How can a small helical protein grip a surface where oily side chains lie among polar and charged ones? It has to cover the former without stranding the latter away from water. Here a 63-residue minibinder faces that problem on NAD-dependent protein deacetylase 2 from Geobacillus kaustophilus.

Target sequence: MDQIRQLAQWIKEANTIAVLTGAGMSTESGIPDFRSENGLYAQEDNVEYYLSEYYYKKDPVDFWRRFKRMFSLKMMGGFAPNDGHRFLRWLEEMGKTVTILTQNIDGLHTKAGSTNVIELHGTLQTATCPSCGNKYDLSFINRHEVPRCEKCQTIVKPDVVLFGGLVPRMEEAFAAAAASDLLLAMGTSLEVAPVNQIPFYVAAESPATRKVLINKTATRMDGMFDLVIYGGIGKTVASVRKQIQAE

Starting binder: FDNMTEEGLTPKQKEALRIYKFFHRIAKRYANMLREEGKHEIADEEFRFFNEEADRYMAFFFL

Computed backbone of the complex, before any changes:
Amino acid sequence: MDQIRQLAQWIKEANTIAVLTGAGMSTESGIPDFRSENGLYAQEDNVEYYLSEYYYKKDPVDFWRRFKRMFSLKMMGGFAPNDGHRFLRWLEEMGKTVTILTQNIDGLHTKAGSTNVIELHGTLQTATCPSCGNKYDLSFINRHEVPRCEKCQTIVKPDVVLFGGLVPRMEEAFAAAAASDLLLAMGTSLEVAPVNQIPFYVAAESPATRKVLINKTATRMDGMFDLVIYGGIGKTVASVRKQIQAE
Amino acid sequence: FDNMTEEGLTPKQKEALRIYKFFHRIAKRYANMLREEGKHEIADEEFRFFNEEADRYMAFFFL
């Protein structure tokens, strides 16, 4: 209870909020945590090899067959934002500058209407022709077993960051976090490098920035945060919103 | 990868190495902050953890 009031107060005081989100942000929308014990990564051997830049180049046909199976792409277009996503949009509507730094590839932050989203691991929503740059949406991808550019006939590449791929806009994401009044980490275990270094960077470069973690379970990085709230994302943000509005 | 130079690397490998060195400096700085607070075991464990994870992802740029 005091944690909810404290977070509500820090949000009210903040002008700029950086939000780091992970798979736990989207589980309430019905999207599985791919790294969980029952997730896709646990069910597949050599995930890091088969989801690599190397394997895509080596055997793009087999890559696409595995990729579509691993991410269940036929179902991904049907998921909707949940209360967690809507809460972040609501903060923006309240006049906060909200920058979302997401590990998620599901596109739900953008679908919820958030306007400043850095997708650090890319997105499942599109693929790009490596020859001409033409982009193809998920509907096109799902119509073909192995999607090819309509202009070039080159097998397109998914816009998800593969193993061995550079993380886009990483320096921009770190700078936004360090410039914020409040860093809010939601639904993430912070186990994936280099993204999990954002809280360390903020602690070193902007020690005055308050750091809050909202997660269902404990992480090894809990000690880095000024406030850690264990609980479901939707329930937690509903309580925080109610507290902000009561003032 | 901490001591690696850019000599002979592809442009993608160079960018990956630059990013790696940036994060390695941050991890070192944070570990040193923890040591100044007397938290030496935690500092060593966190530094090792992030280096091992970073090395694993860097290895894919050299396949």

Nothing here is measured; every structure and outcome is a prediction. Each variant is made from, and compared with, the best design so far, called the parent. Substitutions are always in the binder.

Problem: The starting binder cannot be placed reliably on the target, so its E53 and Y57 have no known partners. Is E53T with Y57W a gain, a loss or a wash?

Solution: A large predicted gain, and this variant becomes the parent. On the binder's second helix, T53 hydrogen-bonds to target Q197, and W57 lies against target A193 and P194. A small polar group beside a broad ring plausibly suits this patch, though neither substitution can be credited alone.

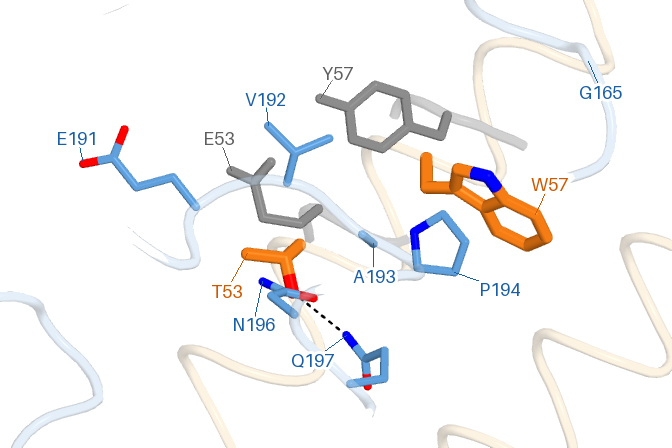
E53T and Y57W near target A193, P194 and Q197, with old side chains gray, new ones orange and target residues blue. The close-ups each come from a single predicted structure, whose polar contacts are dashed; the text goes by what most predictions agree on, which may be fewer bonds.

Problem: F50, on the second helix, contacts target Q197 and F200. Imagine a variant differing only by F50H. How would its affinity compare?

Solution: Predicted affinity is comparable, so the parent stays. H50 keeps both contacts and adds a hydrogen bond to Q197, which may only repay the cost of burying a more polar ring here.

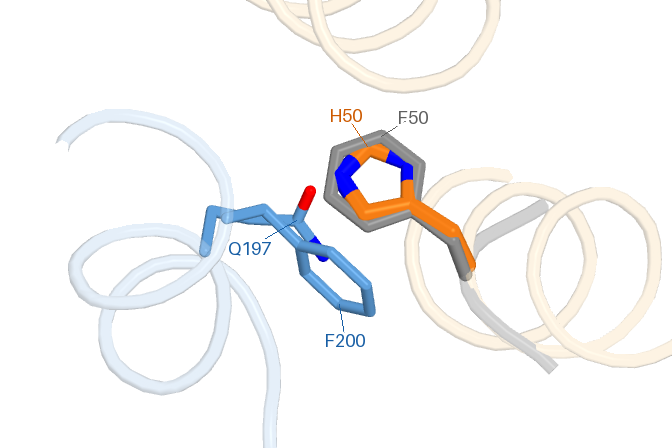
F50H beside target Q197 and F200.

Problem: R29, on the first helix, forms a salt bridge with target E205 and a hydrogen bond to the backbone of target A204. Does R29Y enhance binding?

Solution: No, it probably reduces predicted binding, and the parent is kept. Tyrosine still touches A204 but makes neither polar interaction, which may outweigh the packing gained elsewhere.

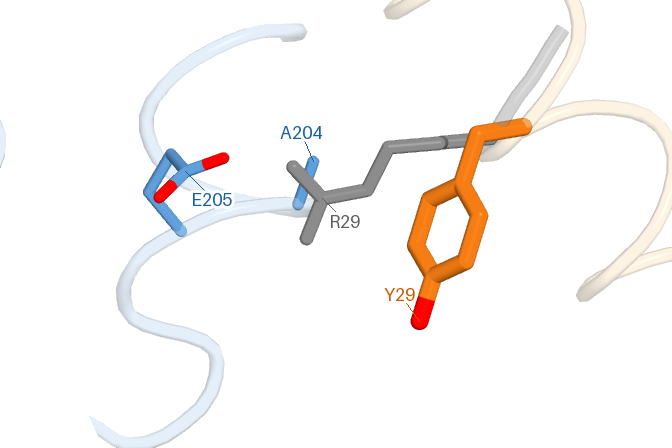
R29Y beside target A204 and E205.

Problem: Binder T53 hydrogen-bonds to target Q197, while F60, late in the second helix, rests against target E48 and F163. Does T53L with F60L leave binding intact?

Solution: No, predicted binding is severely impaired, and the parent stands. The variant has no reliable placement from which to read contacts. Losing the hydroxyl, the aromatic ring or both could be responsible.

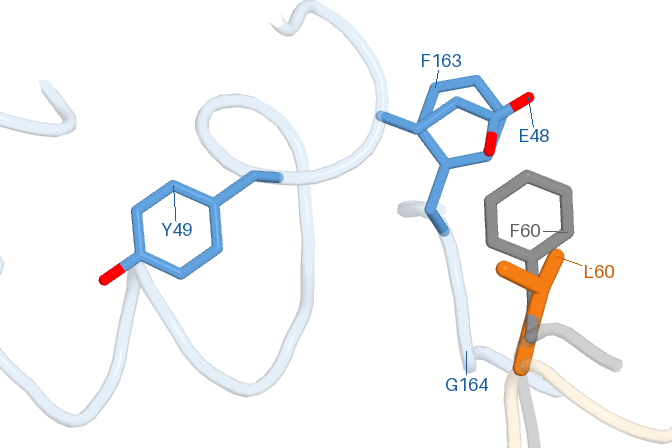
F60L near target E48 and F163.

Problem: On the second helix, F49 lies against target R220 and M221, and F60 against target E48 and F163. What is F49N with F60N likely to do to binding?

Solution: Likely diminish it, so neither is kept. N49 hydrogen-bonds to R220 but loses M221, and N60 retains only F163. Small amides presumably cover these surfaces less well than rings, though their separate costs are unknown.

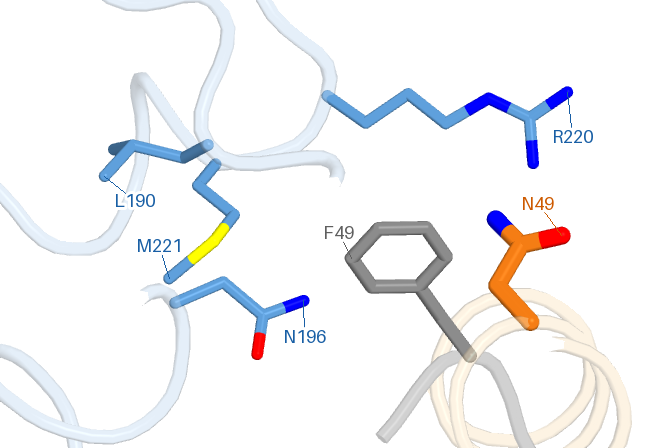
F49N near target L190, R220 and M221.

Problem: I19, on the first helix, touches target M170. Is I19Q expected to increase affinity?

Solution: No, little change is expected, and the parent remains. Glutamine keeps the M170 contact and hydrogen-bonds to the backbone of target V167, perhaps merely replacing a bond to water.

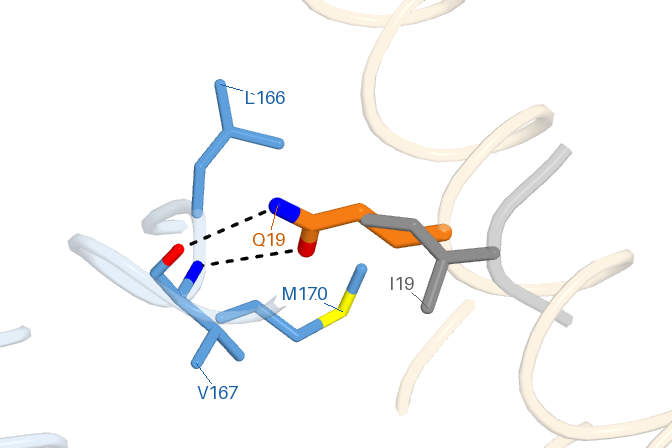
I19Q near target L166, V167 and M170.

Problem: Binder W57 covers target A193 and P194. A quick check on W57L: gain, loss or wash?

Solution: A large predicted loss, so W57 stays. With leucine, the binder no longer settles into a dependable modelled position. Hydrophobicity alone seems insufficient; this patch probably needs tryptophan's broad, flat face.

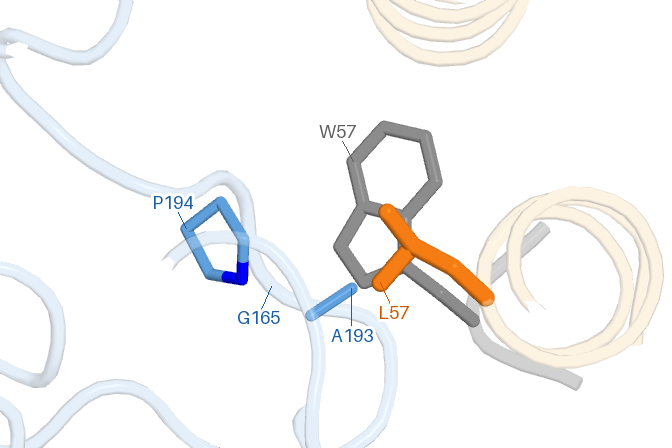
W57L near target G165, A193 and P194.

Problem: On the first helix, I19 touches target M170, and F22 touches target F174 and Y201. Suppose only I19T and F22P are introduced. How would affinity compare?

Solution: Computed affinity is roughly unchanged, and the parent is retained. T19 only grazes target P194, and P22 has no consistent partner. Proline usually strains a helix, and the contacts do not readily explain this tolerance.

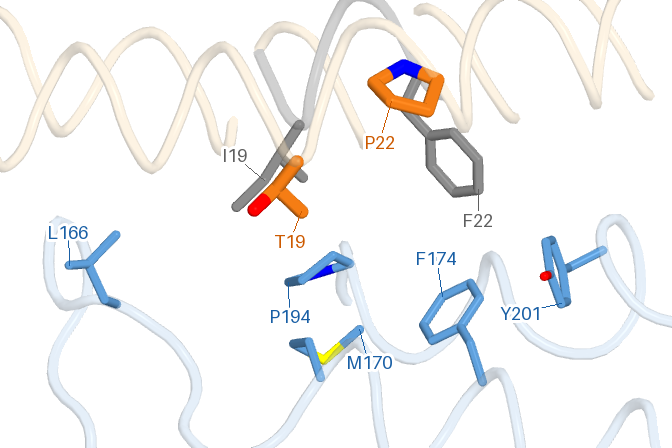
I19T and F22P near target M170, F174, P194 and Y201.

Problem: F23, on the first helix, sits among target M170, F174, P194 and Q197. Does F23L enhance binding?

Solution: Yes, predicted binding improves, making this the parent. Leucine touches the same four residues, while binder E45 and E52 gain salt bridges to target R220. The smaller side chain may let the helices seat better.

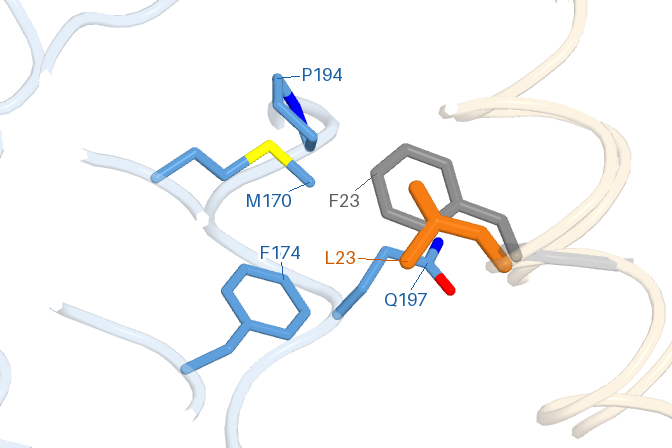
F23L among target M170, F174, P194 and Q197.

Problem: In this parent, binder T53 hydrogen-bonds to target N196. Does T53Y leave binding intact?

Solution: No, modelled binding is greatly impaired, so T53 stays. Tyrosine contacts target E191 instead of bonding to N196, and binder E45 loses its salt bridge. The ring is probably too bulky for threonine's niche.

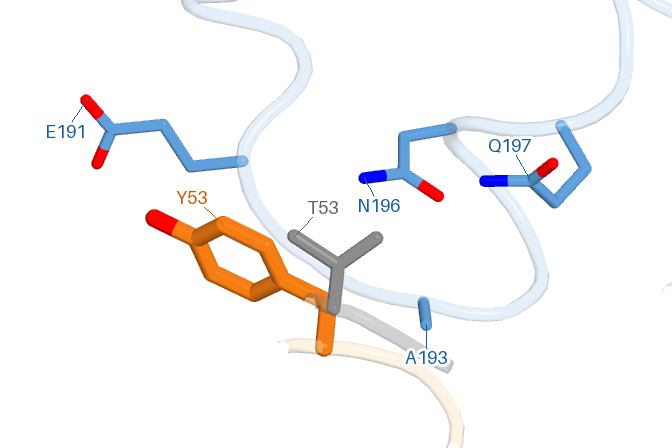
T53Y near target E191, N196 and Q197.

Problem: On the second helix, E46 only brushes target R220, M221 and M224, and A54 scarcely reaches target A193. What is E46L with A54M likely to do to binding?

Solution: Likely enhance it greatly, and both pass into the parent. L46 nestles against target F200, M221 and M224, and M54 against target A193, P194 and Q197. Filling these largely nonpolar gaps apparently outweighs losing binder E45's salt bridge, although each substitution's share is unknown.

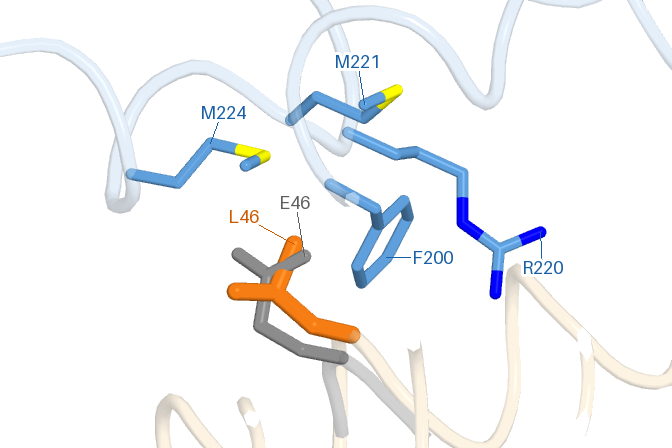
E46L near target F200, R220, M221 and M224.

Problem: R56, on the second helix, forms a salt bridge with target E48. Is R56Y expected to increase affinity?

Solution: No, it is expected to stay about level, and R56 is kept. Tyrosine leans against E48 and hydrogen-bonds to it, seemingly an even trade for the charge pair.

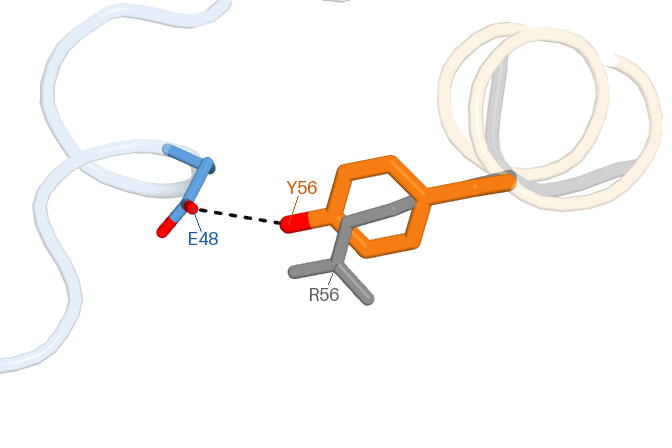
R56Y beside target E48.

Problem: M33, on the first helix, makes only glancing contact with target A203 and A204. Is M33R a gain, a loss or a wash?

Solution: A predicted wash, leaving the parent in place. Arginine hydrogen-bonds to the backbone of A203, but water may compete for such a bond at the interface's edge.

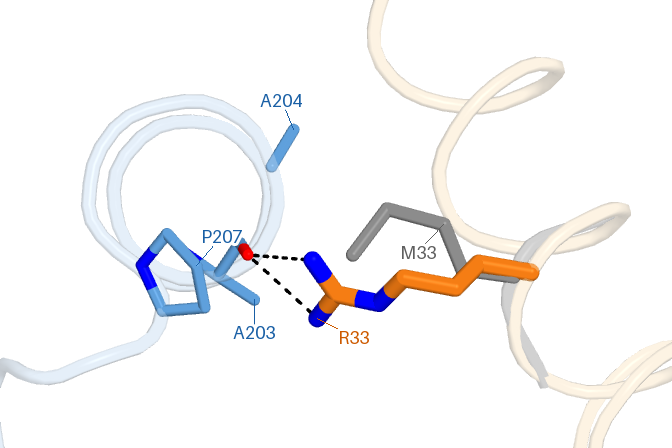
M33R near target A203, A204 and P207.

Problem: Binder F50 now contacts only target Q197. Imagine F50H on this parent. How would affinity compare?

Solution: Predicted affinity is higher, and the substitution is kept. H50 hydrogen-bonds to Q197 and touches both it and target F200. Binder I26 also reaches F200, though binder R56 loses its salt bridge. Since F50H is neutral in the earlier parent, the intervening substitutions probably create a setting that suits histidine.

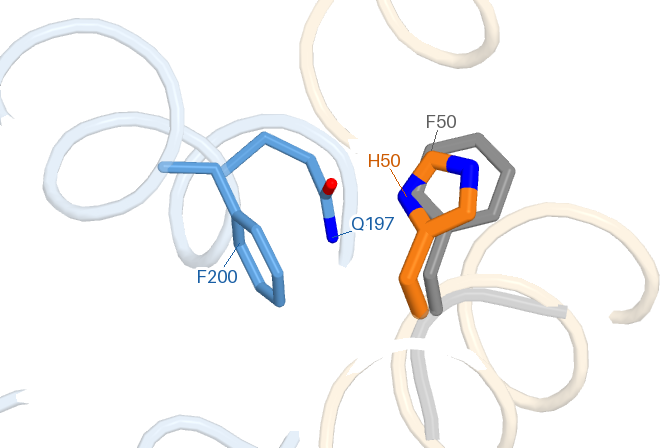
F50H with target Q197 and F200.

The best design carries F23L, E46L, F50H, E53T, A54M and Y57W. It is predicted to bind far better than the start, with a confidently modelled interface.

Final binder: FDNMTEEGLTPKQKEALRIYKFLHRIAKRYANMLREEGKHEIADELFRFHNETMDRWMAFFFL

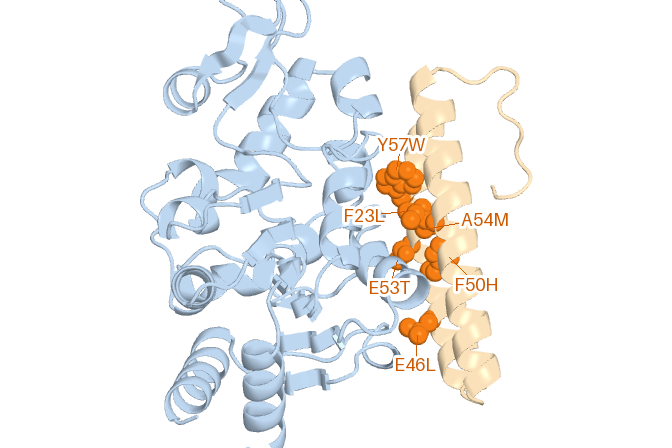
The final complex, with the target pale blue, the binder pale orange and side chains that differ from the start as orange spheres.

What does this target want from a binder? The predictions favor a nonpolar face carried mainly by the second helix: tryptophan at 57 and methionine at 54 over target A193 and P194, leucine at 46 against target F200, M221 and M224, and probably aromatic rings at 49 and 60. On the first helix, they prefer leucine to phenylalanine at 23.

Within that face, they favor compact polar partners: threonine at 53 for target N196 and, once the surrounding packing is in place, histidine at 50 for target Q197. Arginine at 29, paired with target E205, is probably worth keeping. Binder positions 19, 22, 33 and 56 tolerate the substitutions tried, and an added hydrogen bond alone promises no gain. The changes to avoid are a bulky ring at 53, shrinking 57 to leucine, and the paired substitutions T53L with F60L and F49N with F60N.